The starting design is an 88-residue helical minibinder that sits against a mostly helical face of its target, a lysozyme inhibitor LprI-like N-terminal domain-containing protein from Sphingobacteriaceae.

Target sequence: MKTNKSKLSTHFTLLLSVALSLTLFCSNSFGQSQFGMNSSAAVNYKQADNELNKVYQTILKEYASKTKFIKNIKTAQRLWLKLRDADLEARFPEKGQYGTAESLCRATYLTSLTRDRIKVLKVWVDGIPEGDVCNGSVKTR

Starting binder sequence: GDIERIIELVIRLIIAFNRGDGEESQRLLQELIQYLEEVDPDDQELQDFANEAIFDTFIALSSGDITQDEVPAEIRRKFAEFLKRRQQ

Computed backbone of the complex, before any changes:
């Protein structure tokens, strides 16, 4: 949210009113309806997926000259996506049998798997301290 | 009609989230929630289907099975199949 000082109070007041209304409305709707809770879980999954894609693209950019690593990490990510989908199907194999919260439960599980993958991939972004003999392709810092 | 409006909101919501437009995404989600309550707050089958369609499409986008440009056709196909099943 970016405003200049001459318009800050007018835009800030209007934006705060809209934000507070949206927050209160979303809180009431989500607490009152299963649809809202399920939709929020799907959105949270999409946000985790977006972060994973950003981390992955950062690796591809930073390591672009490491041709063999790039081939291998692309293969690993493609296989991970297949494993992720298979894990979801193994966890919830009877689609339609888990009640009105099914979508929320599936999204929550997929978010968990996605955040675990983010943690794994961030090793290449953060690097490993100098002196670790097991760093492999990971850069030293 | 009512279903066409829902389809349009679902499509726009998915695309807005996929491109990272957080403010538009939240506005569209709120509008969809309100519209579903206006049309029929007790139509649990429609609500469950809409949630599943949104989530399954996010998965398909993530997997690369569809592109963002394919979202409108995919959502319309899902809703057409849903409506056909309800008529039987």
């Amino acid at each position: 949210m970016k405003t200049n000082k001459s318009k800050l109070s007018t835009h800030f007041t209007l934006l705060l009113s809209v934000a507070l209304s949206l927050t209160l409305f979303c809180s009431n709707s989500f607490g009152q309806s299963q649809f809202g809770m399920n939709s929020s879980a799907a959105v949270n999954y999409k946000q985790a997926d977006n972060e994973l894609n950003k981390v992955y693209q950062t690796i591809l950019k930073e390591y672009a000259s490491k041709t063999k690593f790039i081939k291998n990490i692309k293969t690993a990510q493609r296989l991970w996506l297949k494993l992720r989908d298979a894990d979801l199907e193994a966890r919830f194999p009877e689609k339609g049998q888990y009640g009105t919260a099914e979508s929320l439960c599936r999204a929550t599980y997929l978010t968990s798997l996605t955040r675990d993958r983010i943690k794994v991939l961030k090793v290449w972004v953060d690097g490993i301290p100098e002196g670790d003999v097991c760093n492999g392709s990971v850069k030293t810092r | 009609g009512d279903i066409e409006r829902i389809i349009e909101l679902v499509i726009r919501l998915i695309i807005a989230f996929n491109r990272g437009d957080g403010e538009e995404s939240q506005r569209l989600l709120q509008e969809l929630i309100q519209y579903l309550e206006e049309v029929d707050p007790d139509d649990q089958e429609l609500q469950d289907f809409a949630n599943e369609a949104i989530f399954d499409t996010f998965i398909a986008l993530s997997s690369g099975d569809i592109t963002q440009d394919e979202v409108p056709a995919e959502i319309r196909r899902k809703f057409a199949e849903f409506l056909k099943r309800r008529q039987q």

Helix 1 of the binder meets target Val43 and Lys46, while side chains from helices 2 and 3 gather around target Phe35. Helix 3 continues across target Ala42 and Tyr45 and makes polar contacts with charged target residues, including Asp49, Arg84, Lys95 and Arg106.

All structures and binding changes here are computed predictions, not laboratory measurements. Each variant is built on and compared with the reference, the best design so far, and its swaps carry forward only if it becomes the new reference.

## Positions 33 and 55

What does I33R/F55E do? It underperforms badly in silico, and the binder can no longer be placed reliably. In the reference, binder Ile33 rests against target Phe35 and Gly36, and binder Phe55 lies among target Ala42, Tyr45, Arg106, Ala107 and Leu110. Both swaps put charge where nonpolar packing was, so either could be responsible.

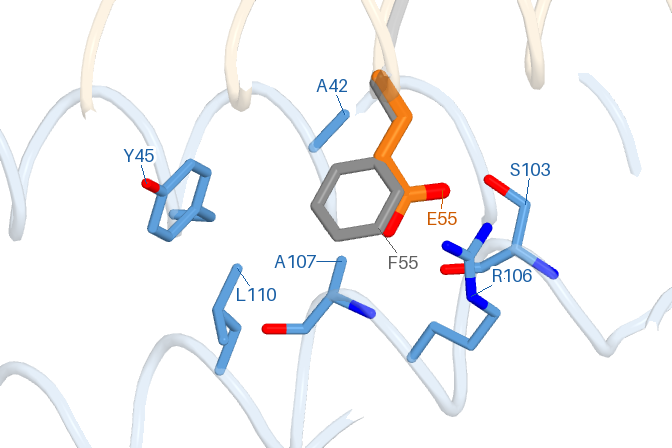
F55E laid onto the earlier design's pose, with the old side chain gray, the new one orange and target residues, including Tyr45, Arg106 and Leu110, blue. The close-ups each come from a single predicted structure, whose polar contacts are dashed; the discussion ignores those that don't recur across predictions.

## Position 17

Does the added hydroxyl of F17Y matter? Predicted binding is essentially unchanged. Either ring on helix 1 touches target Val43, and the tyrosine variant adds a backbone hydrogen bond with target Asn50 that brings no evident benefit.

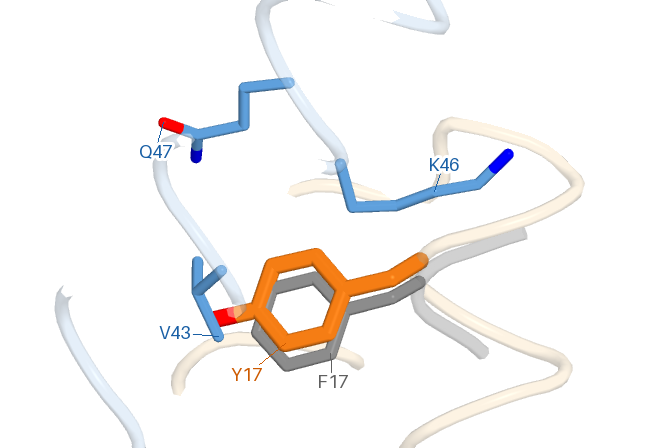
F17Y beside target Val43, Lys46 and Gln47.

## Position 51

How does N51E fare? It is predicted to weaken binding sharply. Binder Asn51, on helix 3, fits against target Phe35 and Asn38, whereas glutamate yields no dependable bound arrangement. A longer, charged side chain is probably hard to accommodate so close to the target helix.

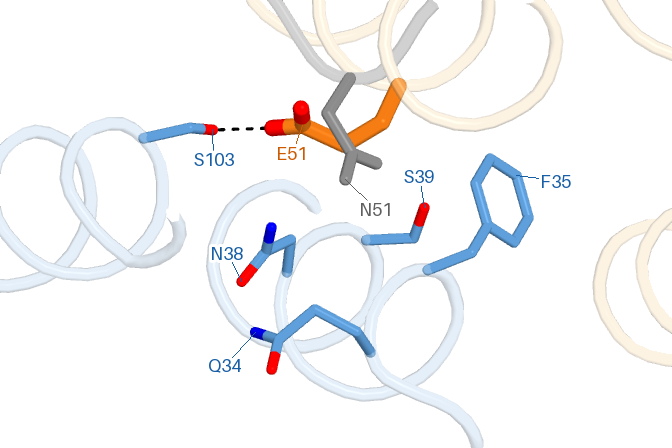
N51E near target Phe35, Asn38 and Ser39.

## Position 50

What follows from A50K? The variant underperforms by a wide margin in silico. Binder Ala50, on helix 3, only grazes target Phe35, and with lysine the binder's placement becomes uncertain. The likely difficulty is fitting a long, charged side chain beside an aromatic ring.

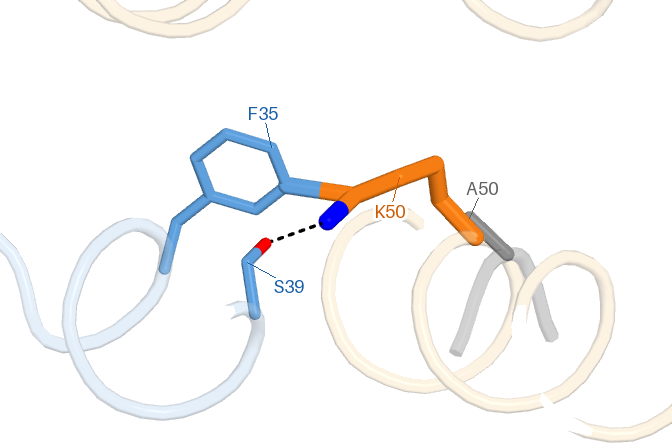
A50K beside target Phe35 and Ser39.

## Position 58

What is the effect of F58D? Binding is predicted to weaken greatly. Binder Phe58 spreads from helix 3 over target Ala42, Tyr45 and Lys46, while the aspartate variant has no trustworthy modelled complex. A short carboxylate presumably cannot replace the ring's surface, even with a target lysine nearby.

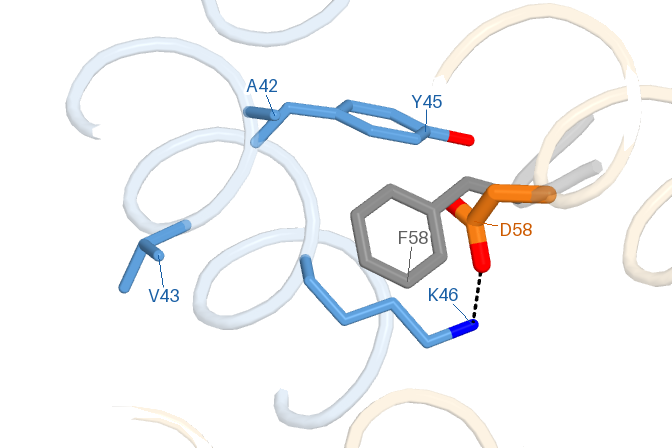
F58D with target Ala42, Val43, Tyr45 and Lys46.

## Positions 30 and 62

How does Q30R/S62H compare? It heavily underperforms in silico, leaving the binding mode unresolved. Binder Gln30 has no consistent target partner, but binder Ser62 hydrogen-bonds to target Tyr45, Asp49 and Arg84. Histidine crowding that polar site is the likelier cause, though the swaps are not tested separately.

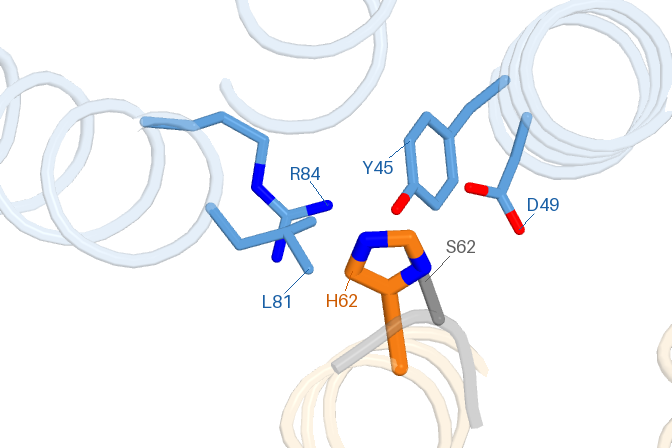
S62H among target Tyr45, Asp49, Leu81 and Arg84.

## Position 47

What happens with Q47K? It is predicted to weaken binding. Glutamine and lysine both lie against target Phe35 from helix 3, so the contacts alone do not explain the loss. The added charge may be unwelcome near the ring.

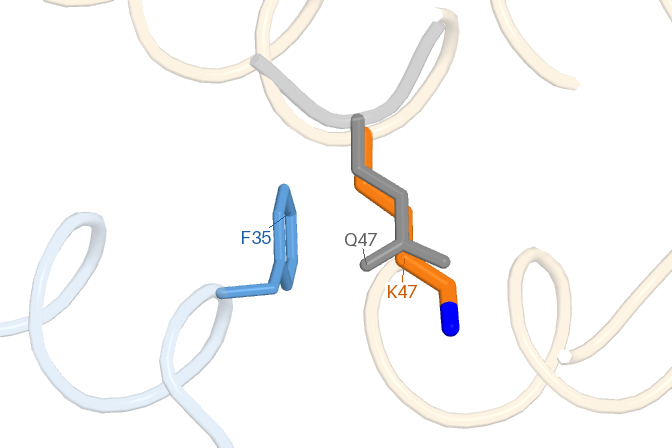
Q47K next to target Phe35.

## Position 36

Does L36M make a difference? It far outperforms the starting design in silico and becomes the reference. Like leucine, methionine on helix 2 contacts target Phe35. Elsewhere, binder Phe17 now reaches target Gln47, binder Leu29 meets target Val43, and binder Glu37 hydrogen-bonds to target Ser33. The flexible, unbranched side chain may fit around the ring in a way that lets neighboring parts of the binder settle.

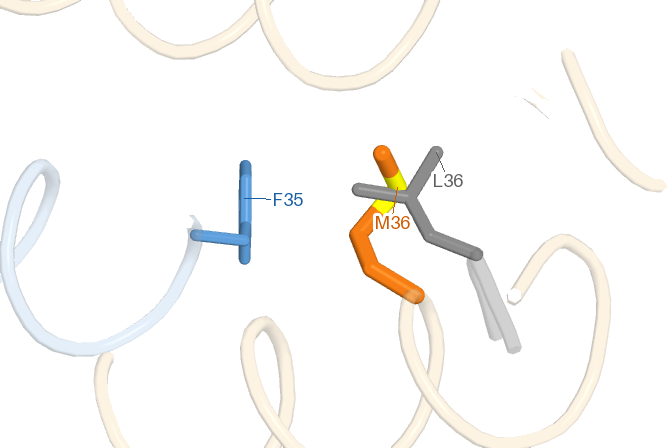
L36M next to target Phe35.

## Position 58 again

What comes of F58L? The swap is predicted to weaken binding substantially. Leucine keeps target Ala42 and Lys46 but loses Tyr45. Binder Phe17 also trades target Gln47 for Lys46, while binder Asn18 and Glu37 lose their packing against target Lys46 and Ser33, respectively. Together with F58D, this suggests that the site needs an aromatic ring's reach as well as nonpolar character.

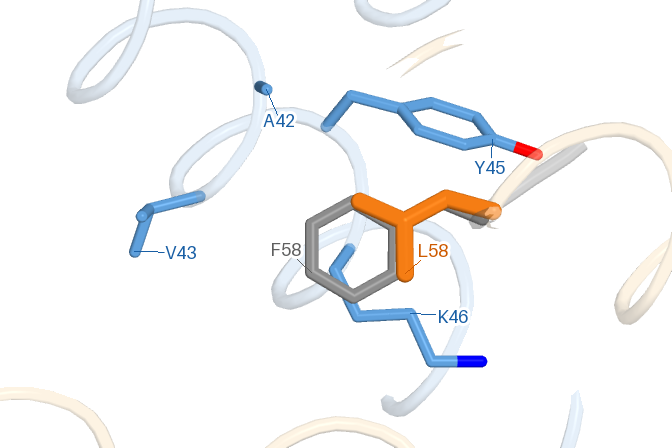
F58L with target Ala42, Val43, Tyr45 and Lys46.

## Position 56

Where does D56P land? It underperforms severely in silico. Binder Asp56 forms salt bridges with target Lys95 and Arg106, and the proline variant cannot be positioned with confidence. Proline removes the charge and lacks the backbone hydrogen a helix uses for bonding, so lost pairing and a distorted helix 3 are both plausible causes.

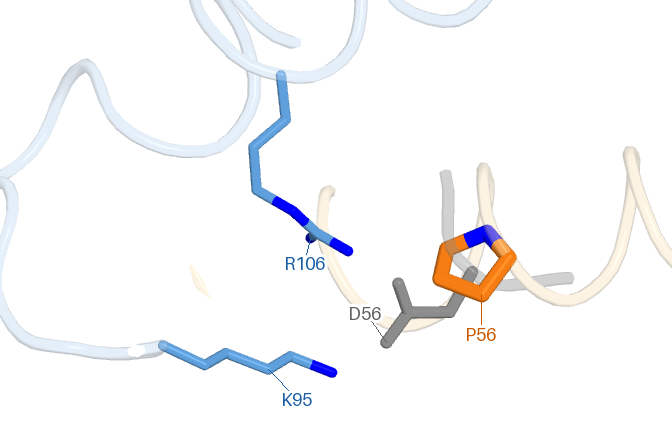
D56P laid onto the earlier design's pose, near target Lys95 and Arg106.

## Position 33

What does I33Y change? Binding is predicted to weaken markedly. Tyrosine retains the contacts with target Phe35 and Gly36 and adds Ser39. However, binder Leu29 loses target Ser39, and binder Glu37 loses its hydrogen bond and packing with target Ser33. The bulkier side chain seems to gain its contact at the expense of its helix 2 neighbors.

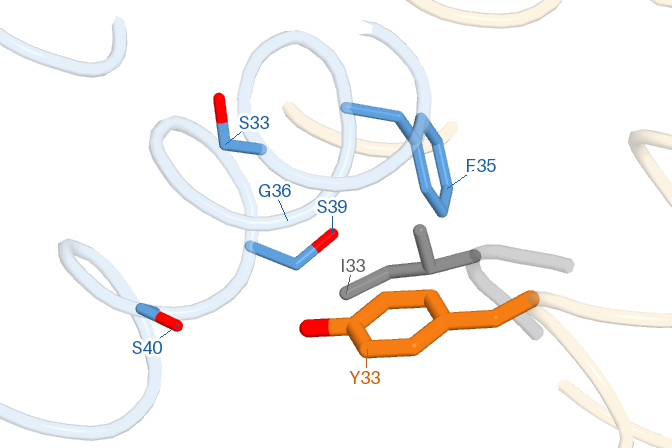
I33Y near target Ser33, Phe35, Gly36 and Ser39.

## Position 55

How does F55L perform? It is predicted to strengthen binding and joins L36M in the reference. Leucine keeps target Ala42, Tyr45, Arg106 and Ala107, giving up Leu110 and picking up Ser103. A smaller nonpolar side chain appears to fit this hollow better, although the same swap is costly one helical turn away at binder position 58.

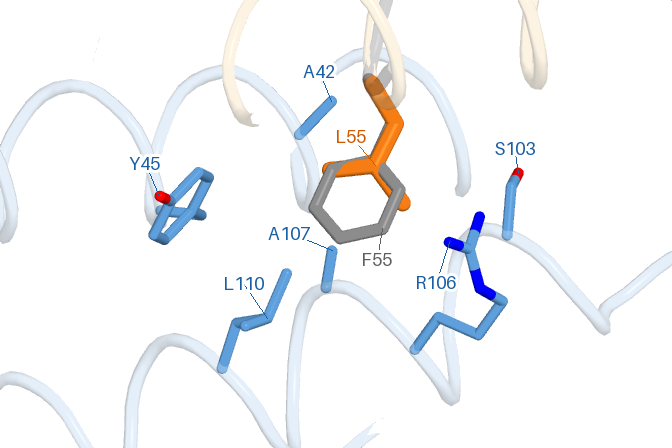
F55L among target Ala42, Tyr45, Ser103, Arg106 and Leu110.

## Positions 29 and 54

What results from L29Y/I54K? The pair greatly underperforms in silico, and no reliable docked structure emerges. Binder Leu29 normally lies against target Ser39 and Val43, while binder Ile54 lightly brushes target Ser39 and Ala42. Extra bulk, a partly buried charge or both could disturb the fit along this target helix.

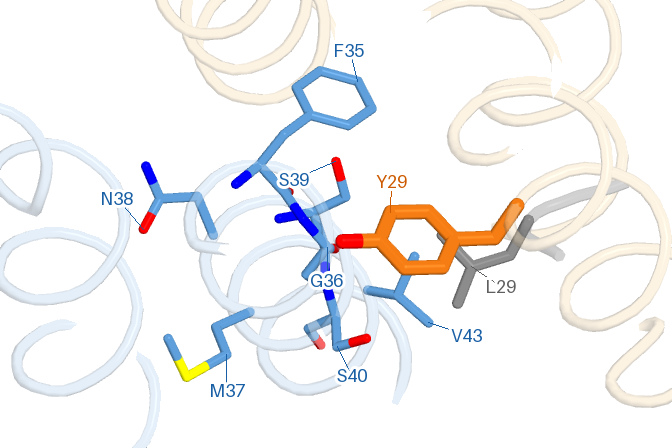
L29Y laid onto the earlier design's pose, near target Ser39, Ser40 and Val43.

## Position 22

Does G22N shift anything? The variant is about level with the reference in silico and is not kept. Neither glycine nor asparagine at this helix 2 position makes lasting contact with the target, which probably explains the indifference.

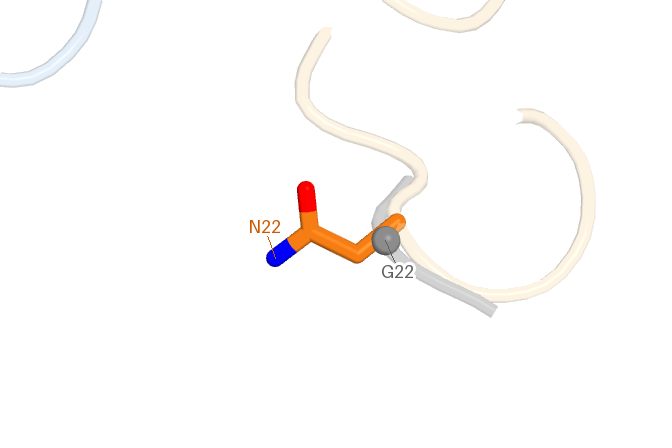
G22N, with no target residue close enough to be drawn.

## Position 55 again

What about L55R? It underperforms in silico. Arginine hydrogen-bonds to target Ser103 but gives up leucine's packing against target Ala42, Tyr45 and Ala107, and brings its positive charge close to target Arg106. Binder Asp56 loses its salt bridge to that residue, and binder Ser63 its hydrogen bond to target Asp85. Repulsion and lost packing likely outweigh the new bond.

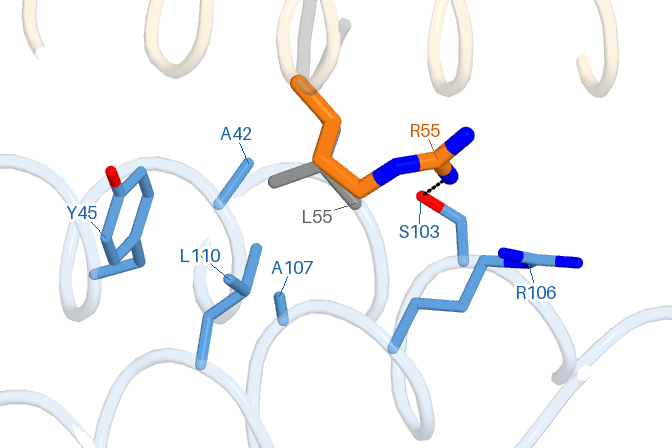
L55R among target Tyr45, Ser103, Arg106 and Ala107.

## Positions 18 and 62

How does N18Y/S62N turn out? It is predicted to weaken binding considerably. Binder Asn18 hydrogen-bonds to target Lys46, which tyrosine scarcely reaches. At binder position 62, asparagine keeps the bonds to target Tyr45 and Asp49 but exchanges Arg84 for Lys46. The backbone bond between binder Phe17 and target Asn50 also disappears. Either swap could account for the loss.

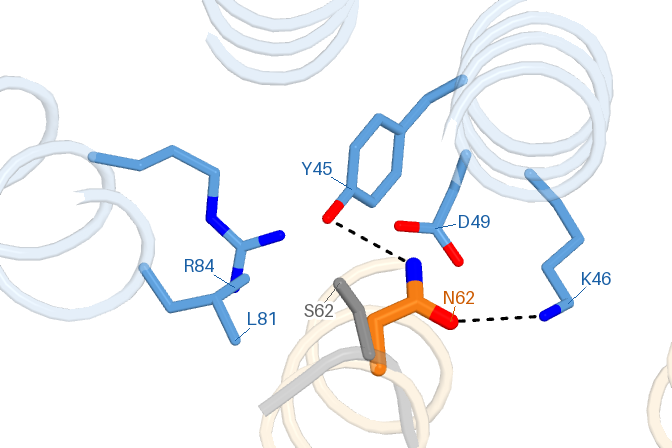
S62N with target Tyr45, Lys46, Asp49 and Arg84.

## Position 51 again

What does N51S bring? Predicted binding stays about the same, so the binder keeps Asn51. In the current reference, that residue hydrogen-bonds to target Asn38, Ser39 and the backbone of Phe35. Serine still touches target Phe35 and bonds to Asn38 and Ser103, while binder Glu52 gains a salt bridge with target Arg106 but nears the like charge of target Glu102. These changes may roughly cancel.

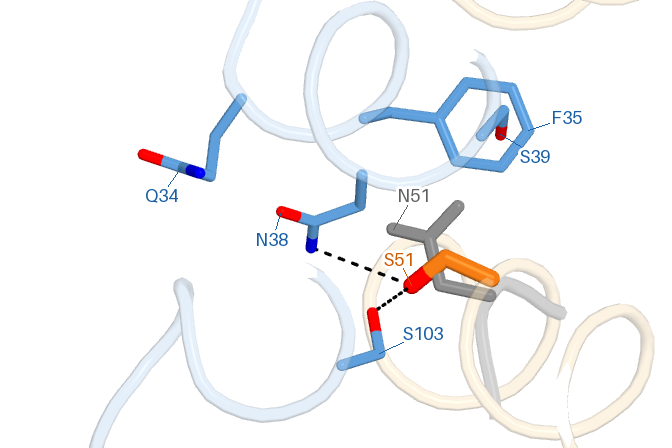
N51S near target Phe35, Asn38, Ser39 and Ser103.

## Positions 17 and 50

How does F17V/A50V measure up? It outperforms the reference in silico, and both swaps are kept. Binder Val17 retains target Val43 and the backbone bond with Asn50, touching Lys46 in place of Gln47. Binder Val50 contacts target Phe35, as alanine does in the reference. Binder Leu29 gains target Ser40 and binder Phe58 gains target Val43, while binder Asn18, Asn51 and Ser63 lose some contact. Snugger nonpolar packing may be the reason, but neither swap can be credited alone.

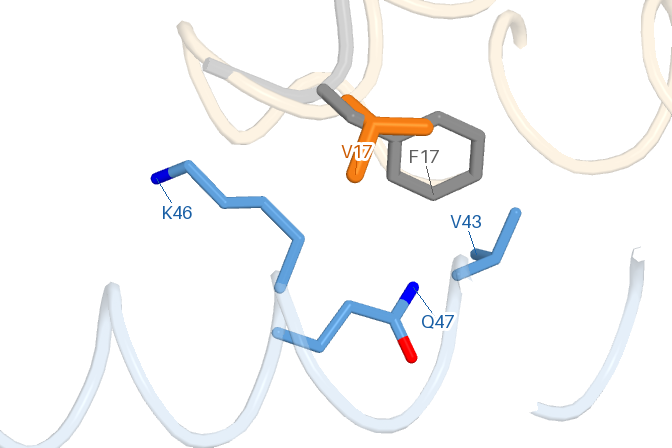
F17V beside target Val43, Lys46 and Gln47.

## What the predictions favor

The best design overall carries F17V/L36M/A50V/F55L and far outperforms the start in silico, with a confidently predicted interface.

Final binder sequence: GDIERIIELVIRLIIAVNRGDGEESQRLLQELIQYMEEVDPDDQELQDFVNEAILDTFIALSSGDITQDEVPAEIRRKFAEFLKRRQQ

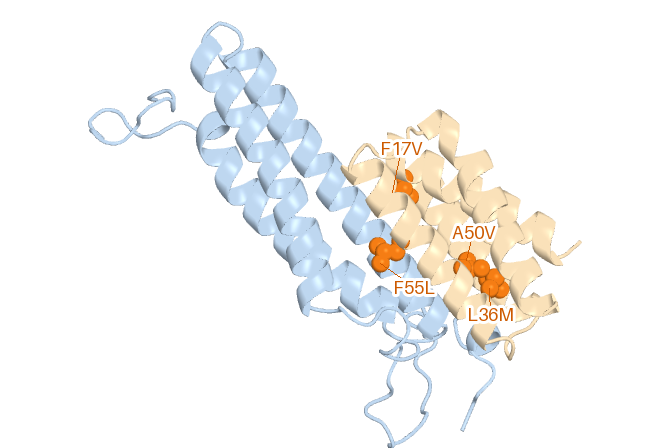
The whole final complex, with the target pale blue, the binder pale orange and the side chains that differ from the start as orange spheres.

The predictions favor a close, largely nonpolar collar around target Phe35, built from binder Leu32, Ile33, Met36 and Val50, with methionine the best-supported single gain. Beside it they favor uncharged polar side chains: glutamine at binder position 47, and asparagine or serine at 51. Around target Ala42 and Tyr45, shape matters, with leucine preferred at binder position 55 and phenylalanine at 58. Binder Leu13, Val17 and Leu29 cover target Val43.

At the polar margins, the favored design keeps binder Asp56 paired with target Lys95 and Arg106, binder Asn18 bonded to target Lys46, and the small binder Ser62 among target Tyr45, Asp49 and Arg84, though the evidence for positions 18 and 62 comes only from paired swaps. The predictions argue against new charges at binder positions 47, 50, 51, 55 and 58, a bulky ring at 33, and proline in place of Asp56.